Sequence changes in a nanobody against a Lactobacillus iron-sulfur cluster biosynthesis family protein

The target was an iron-sulfur cluster biosynthesis family protein from Lactobacillus.

Target sequence: MSNSETVNVNIKSAAADKVKNQVEDGQIVLLSLNDGSNKYSDVGGSCAAGSRFQFVILDKQDPDFSIEVENNAGLKIYTSPAEMQYLGNDLVVDVKNAAMSLSDDSGVIDGAMTINEYKPSDQ

Starting nanobody, numbered sequentially along the chain: DVQLVESGGGSVQAGGSLRLSCAASGRILSTEYMAWFRQAPGKEREFVVAIKLSDGKPSYADSVKGRFTISVDNAKDTVYLQMNSLKPEDTAVYYCAAIRKNPYTGRYRIYWGLGTQVTVSS

Backbone model:
């Protein structure tokens, strides 16, 4: 079932609670690289070692992030072509030892994933 | 499903230009993005550019903005990458990619080409 799998993420209950606690009605979430490659990098001061991914909370959709990420948490999640190169099968977002992690069927992608809100003044 | 074959790579001196081609065999109608990635020796593969086929809008990595241009020829099912003002740090294997949405599940899948070598000497 190699490359036929899509971007679908299983967000475990503890992780879903963390994300939903910060997302208001009508907001969307980006699954975004946090590595300096896009304008959302370092939005929440996430330059800590080891973090390559973040959830970015937005009031409006960014047309550069139009790839829908299916999820079990009822969130409107999007990503972009740049992220697709890292995203394997059976994606899971969970909280382990108070850290949010992103993993796939090959292992941990990012063990210190962050959640940040993009401020409207940056519009 | 879709096969991608890159061509146009080669060796040039710094400041030179190359034009890469990516021929898609099979249908690109369900393809939402065509993209280029690159991988230099000893480094992780990195994003270069993507173009959304529905509106032709490109999105470039900062490192190539103003130097590289992506375009699409729908009549030939071919995507091009015009690379100008090349630098030694542009040396890499360049991979074409297609991001397609499965029409039945709505889920996305990425398809990779075989790669073409670009070498820029100082």
């Amino acid at each position: 079932m190699s490359n036929s799998e899509t971007v679908n993420v299983n967000i475990k209950s503890a992780a879903a609670d963390k994300v939903k606690n910060q997302v208001e009605d009508g907001q969307i979430v980006l699954l975004s690289l946090n590595d300096g490659s896009n304008k959302y990098s370092d939005v929440g001061g996430s330059c800590a070692a080891g973090s390559r991914f973040q959830f970015v909370i937005l009031d409006k959709q960014d047309p550069d992030f139009s790839i829908e990420v299916e999820n079990n948490a009822g969130l409107k999640i999007y990503t972009s072509p740049a992220e697709m190169q890292y995203l394997g099968n059976d994606l899971v977002v969970d909280v382990k030892n108070a850290a949010m992690s992103l993993s796939d069927d090959s292992g941990v992608i990012d063990g210190a994933m962050t959640i940040n809100e993009y401020k409207p003044s940056d519009q | 499903d879709v096969q991608l074959v890159e061509s146009g790579g080669g060796s040039v001196q710094a400041g030179g230009s190359l034009r890469l081609s990516c021929a898609a065999s099979g249908r690109i109608l369900s393809t939402e993005y065509m993209a280029w990635f690159r991988q230099a020796p000893g480094k992780e593969r990195e994003f270069v550019v993507a173009i959304k086929l529905s509106d032709g809008k490109p999105s470039y990595a900062d490192s190539v903005k103003g130097r590289f241009t992506i375009s699409v020829d729908n009549a030939k099912d071919t995507v091009y990458l015009q690379m100008n003002s090349l630098k030694p740090e542009d040396t890499a294997v360049y991979y074409c990619a297609a991001i397609r949405k499965n029409p039945y599940t709505g889920r996305y899948r990425i398809y990779w080409g075989l790669g073409t070598q670009v070498t820029v000497s100082s």

All structures and outcomes here reflect a computer prediction of the interface, and none was measured at the bench.

1. The first candidate carried Y108I in CDR3, and predicted affinity fell relative to the starting nanobody, which remained the working design. Tyr108 had rested against the target's Ile67 and Glu68. The candidate could not be docked reliably, so it is only an inference that the smaller, branched isoleucine covered this patch less well.

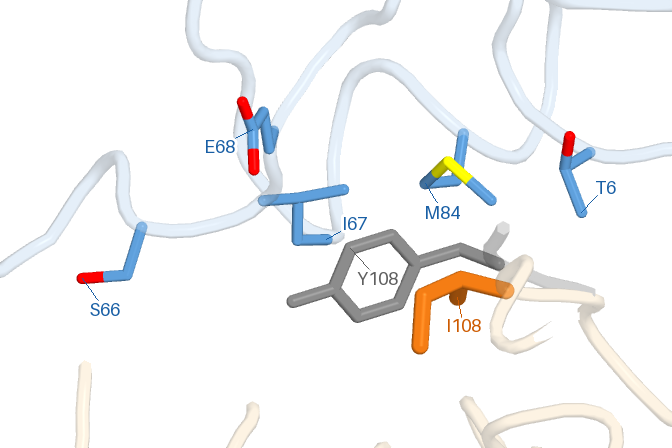
Y108I overlaid on the earlier pose, with the old side chain gray, the new one orange and target residues, including Ile67 and Glu68, blue. Dashes in these pictures mark polar contacts in a single prediction; only those that persist from model to model count as bonds in the text.

2. Pairing A50Q in CDR2 with Y108W sent predicted affinity sharply down. Ala50 had touched the target's Pro81, and Tyr108 its Ile67 and Glu68. Both replacements were larger and may have crowded the interface, but no trustworthy binding geometry emerged, and neither could be blamed alone.

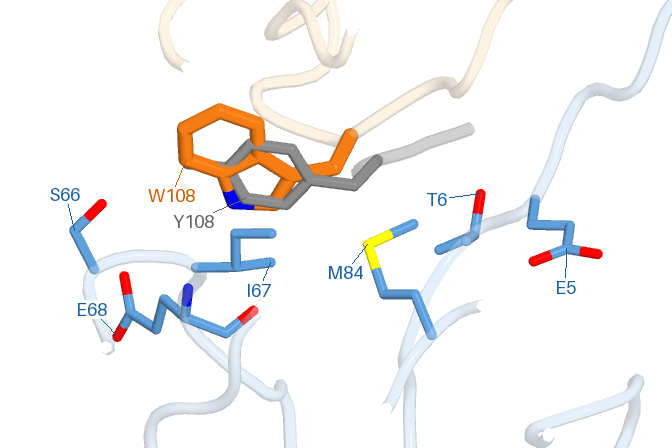
Y108W beside target Ile67, Glu68 and Met84.

3. With K57Y in CDR2, predicted affinity rose, and the candidate became the working design. Lysine had only grazed the target's Pro63 and Asp64, whereas tyrosine lay against both and hydrogen-bonded to Asp64. The binder's Ser59 also gained a hydrogen bond to that aspartate. These gains apparently outweighed a lost salt bridge between binder Arg107 and target Glu70.

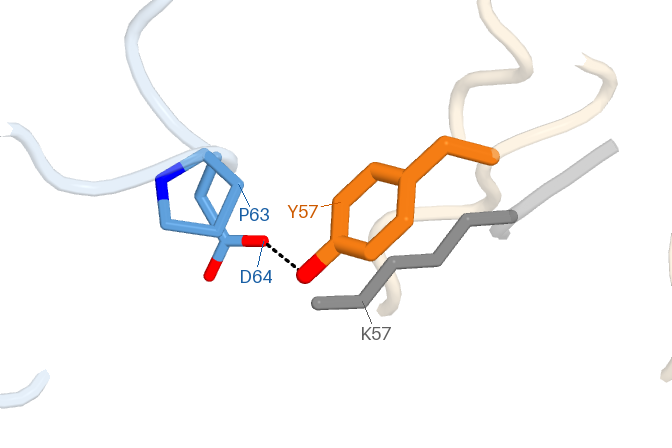
K57Y with target Pro63 and Asp64.

4. G56D in CDR2 and R100S in CDR3 together raised predicted affinity, and both were kept. Neither position touched the target consistently before or after, so the contacts did not explain the gain.

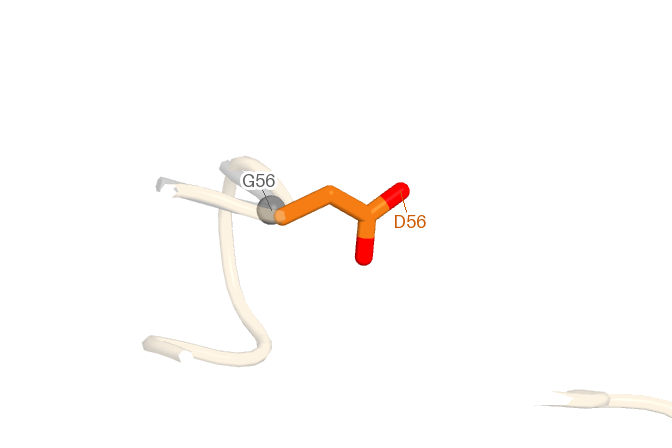
G56D, with no target residue near enough to draw.

5. When Y33Q in CDR1 was combined with A50R, predicted affinity dropped steeply. Tyr33 had covered the target's Ile67 and Pro81, with Ala50 against the same proline, and the candidate had no dependable placement. Flexible polar side chains probably suited this nonpolar patch poorly, although their separate effects were unknown.

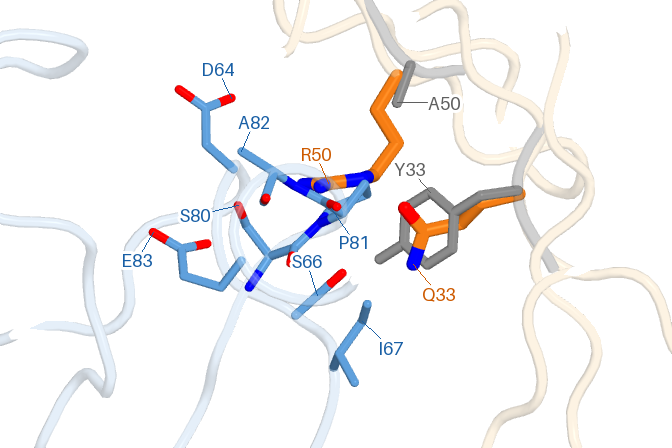
Y33Q and A50R overlaid on the earlier pose, near target Ile67 and Pro81.

6. Two CDR3 changes, I99V and Y108R, produced a large fall in predicted affinity. Valine kept isoleucine's contacts with the target's Pro81 and Met84. Arginine still touched target Ile67 and bonded to the backbone of Glu68, but lost tyrosine's contact with Val7 and its backbone hydrogen bond to Thr6. The nanobody also shifted, and its Tyr57 stopped resting on target Asp64. The lost ring seemed the likelier cause, though it was not isolated here.

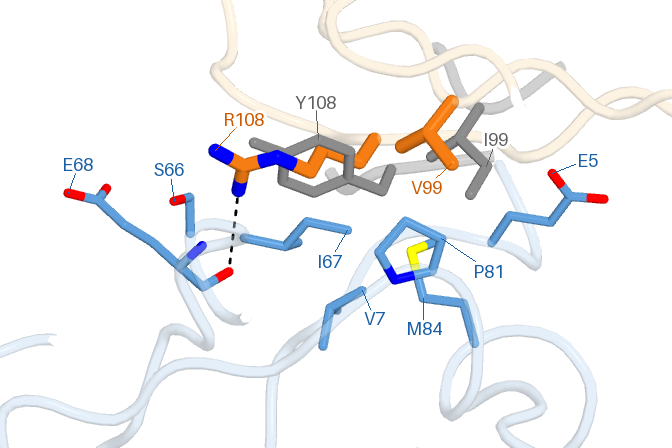
Y108R and I99V among target Val7, Ile67, Glu68, Pro81 and Met84.

7. On its own, R107I in CDR3 lowered predicted affinity. Arginine had brushed the target's Glu5, Thr6 and Asn8, while isoleucine sat more firmly against Glu5 and Thr6. Closer contact was evidently not enough, and the contacts offered no clear reason for the fall.

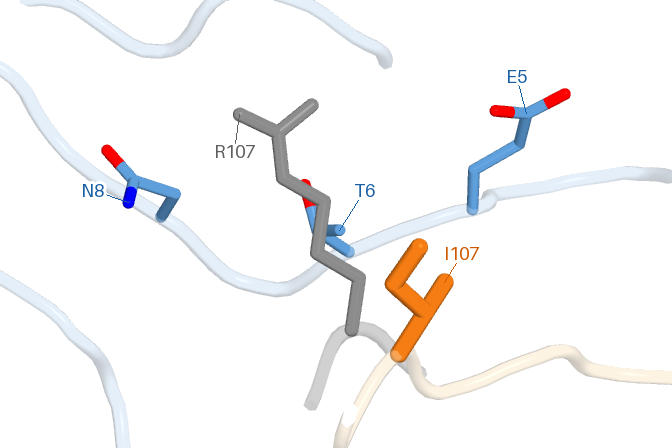
R107I next to target Glu5, Thr6 and Asn8.

8. The next candidate combined Y108F and R109K in CDR3, and predicted affinity fell. Phenylalanine preserved the backbone bond to target Thr6 and the contact with Ile67, but no longer met Val7. Lysine leaned on target Glu5, where arginine had only skimmed Asn3, Ser4 and Glu5. The tyrosine hydroxyl may have helped seat the ring, but either change could have been responsible.

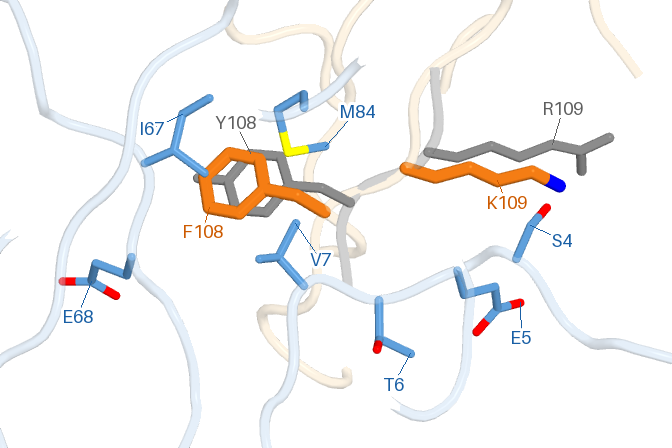
Y108F and R109K with target Glu5, Thr6, Val7 and Ile67.

9. S100E together with R107I also reduced predicted affinity. Position 100 still made no lasting contact, and isoleucine settled on target Thr6 in place of arginine's glancing contacts. A salt bridge appeared between the binder's framework Glu44 and target Arg52, which left the decline unexplained.

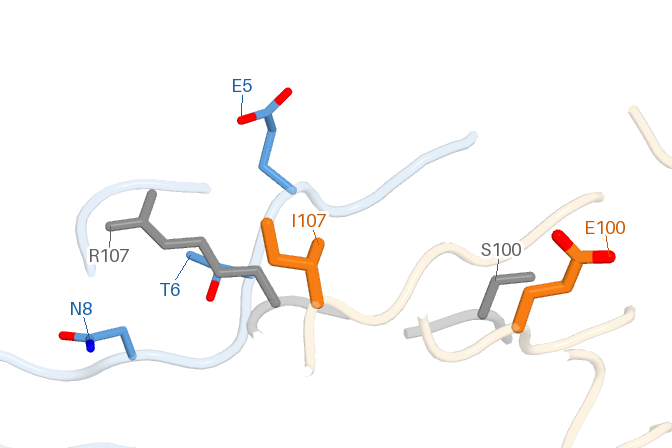
R107I and S100E, with target Glu5, Thr6 and Asn8.

10. After the single change Y57F, predicted affinity went down. The ring still lay against the target's Pro63 and Asp64, but without a hydroxyl it could not hydrogen-bond to the aspartate. The nanobody moved, bringing its Arg107 against target Asn89. The bond may have helped hold this particular working design in place.

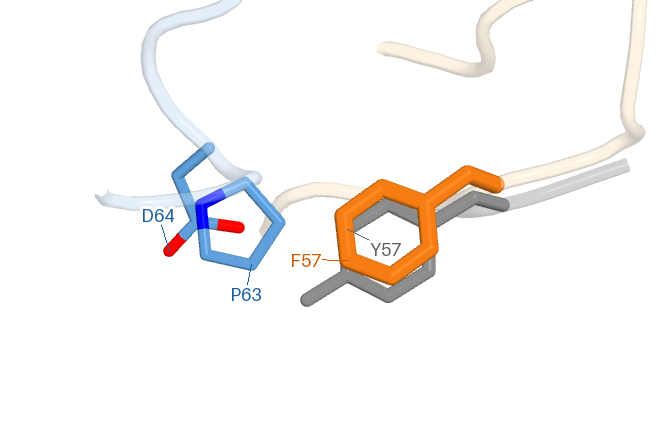
Y57F beside target Pro63 and Asp64.

11. Y33T brought a fall in predicted affinity. Tyrosine had spanned the target's Ile67 and Pro81, while threonine scarcely reached Pro81. The short side chain probably left this hydrophobic surface poorly covered, and a new salt bridge from binder Arg109 to target Glu5 did not compensate.

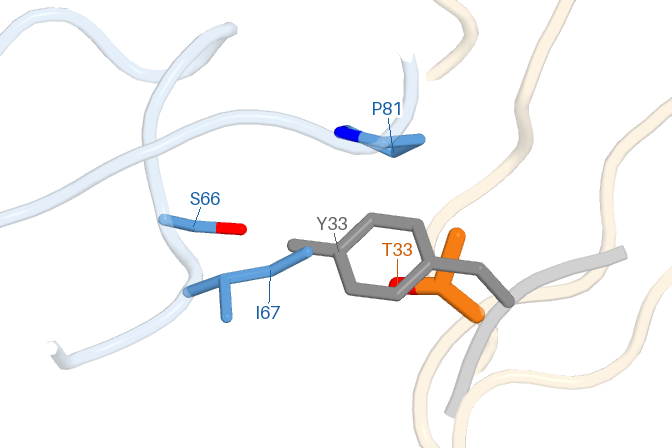
Y33T with target Ser66, Ile67 and Pro81.

12. N102D and R107I, both in CDR3, lifted predicted affinity and entered the working design. Position 102 had no stable contact in either form, while Ile107 replaced arginine's light touches with packing against target Thr6 and Glu70. Binder Tyr108 gained a backbone bond to target Val7 and contact with Glu68, and binder Arg109 bonded to target Ser4. Meanwhile the binder's Phe37, Arg45 and Tyr57 lost interactions with target Ala82, Gln85 and Pro63, respectively. Since R107I alone had been unfavorable, N102D appeared to make the difference, perhaps by altering how the loop sat.

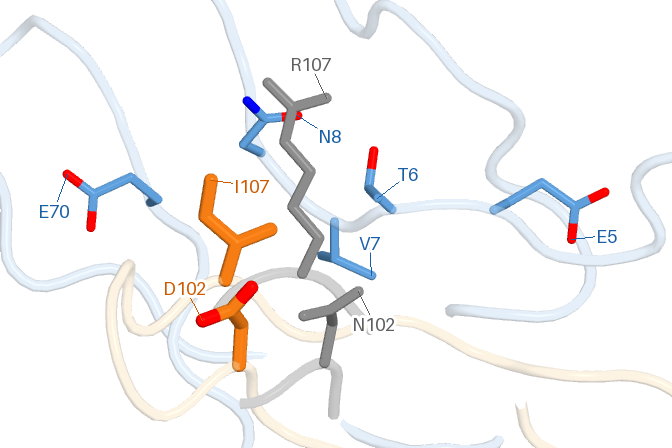
R107I and N102D, with target Thr6, Val7 and Glu70.

13. Y57I with Y111F in CDR3 left predicted affinity essentially level, and neither was adopted. Isoleucine gave up the hydrogen bond to target Asp64 and made no persistent contact, while Phe111 met target Ser4 as tyrosine had. The Tyr57 bond seemed dispensable by this stage, unless the two changes offset each other.

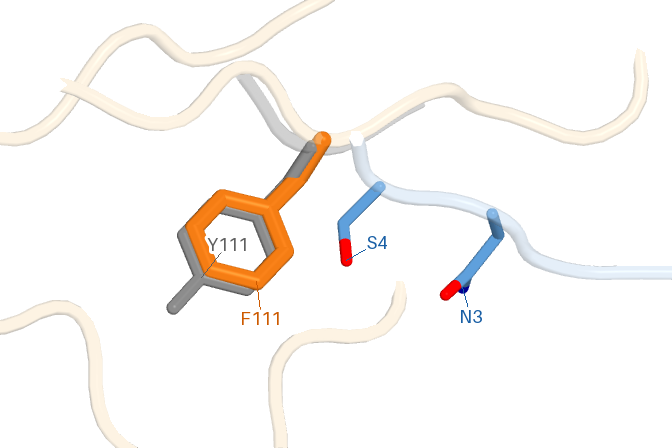
Y111F near target Asn3 and Ser4.

14. For Y108I plus Y111M, predicted affinity declined. Ile108 kept the backbone bond to target Val7 and the contact with Ile67, but traded Glu68 for Met84. Methionine, like Tyr111 before it, touched target Ser4. Taken with the first candidate, this suggested that the tyrosine side chain at 108 contributed something beyond the backbone bond.

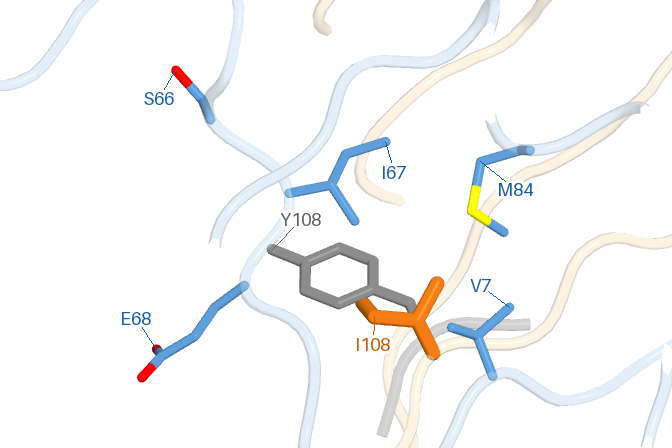
Y108I among target Val7, Ile67, Glu68 and Met84.

15. L29S in CDR1 and Y104T in CDR3 increased predicted affinity, and both were carried forward. Neither site engaged the target steadily before or after, so any effect was presumably indirect. In the binder's framework, Phe37 gained contact with target Met84, Arg45 bonded to that residue's backbone, and Glu44 met target Tyr86. Binder Tyr57 lost its bond to target Asp64, while binder Ile99 and Ile107 parted from target Met84 and Thr6, respectively.

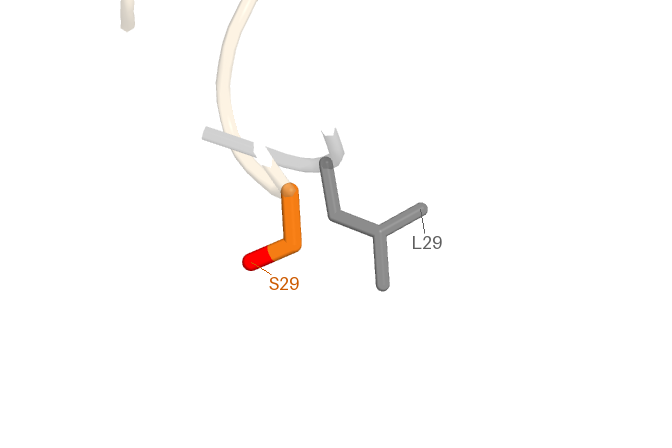
L29S, with no target residue within drawing range.

16. With P58T in CDR2 and I110M in CDR3, predicted affinity fell. Position 58 had no regular contact either way. Ile110 had touched target Glu5 and Met84 and shared a backbone hydrogen bond with Glu5, whereas methionine lay against Met84 and Gln85 without that bond. The nanobody shifted, losing the framework contacts gained in candidate 15 and recovering the interactions lost in candidate 12. Beta-branched isoleucine may have supported the extended backbone better, though removing the proline could also have mattered.

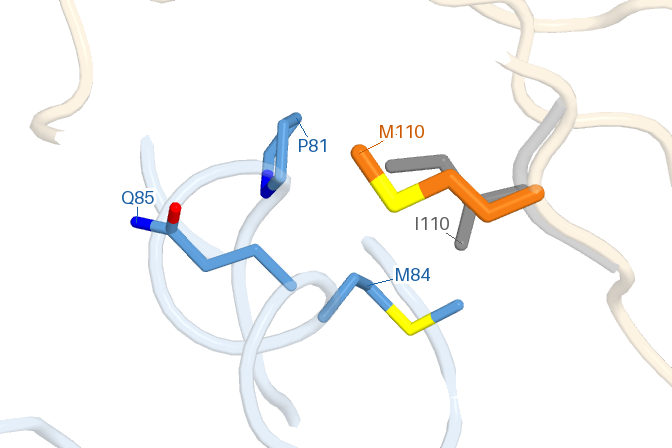
I110M near target Pro81, Met84 and Gln85, with the old binder overlaid on the new pose.

Candidate 15 was the best overall, with a confidently modelled interface and predicted affinity far above that of the start. It carried L29S, G56D, K57Y, R100S, N102D, Y104T and R107I.

Final sequence: DVQLVESGGGSVQAGGSLRLSCAASGRISSTEYMAWFRQAPGKEREFVVAIKLSDDYPSYADSVKGRFTISVDNAKDTVYLQMNSLKPEDTAVYYCAAISKDPTTGIYRIYWGLGTQVTVSS

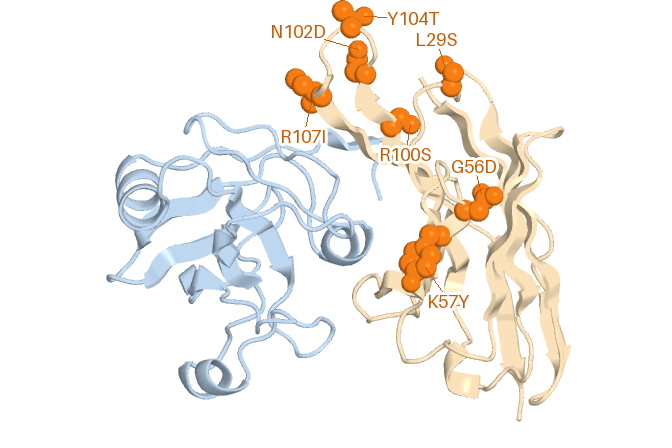
The whole final complex, with the target pale blue, the binder pale orange and side chains that differ from the start as orange spheres.

The predictions favored a binder that covered the target's nonpolar Ile67 and Pro81 with tyrosines at 33 and 108, supported by Phe47, a small Ala50 and an aliphatic Ile99. They also favored backbone pairing along the target's N-terminal segment, where binder Tyr108, Ile110 and Trp112 bonded to target Val7, Glu5 and Asn3, respectively. Framework residues held the target's helix around Met84 and Gln85, through the rings of Phe37 and Phe47 and hydrogen bonds from Arg45, while binder Glu44 paired with target Arg52. Those framework positions were never varied.

Other preferences depended on context. Tyrosine at binder position 57 helped early, though its hydrogen bond did not last, and isoleucine at 107 was favored only alongside Asp102. Small polar or acidic residues at noncontacting loop positions accompanied several gains, but not every such candidate improved. The predictions argued against shortening Tyr33 or replacing Tyr108 and, on the weaker evidence of paired changes, against long polar side chains at 50 or methionine at 110.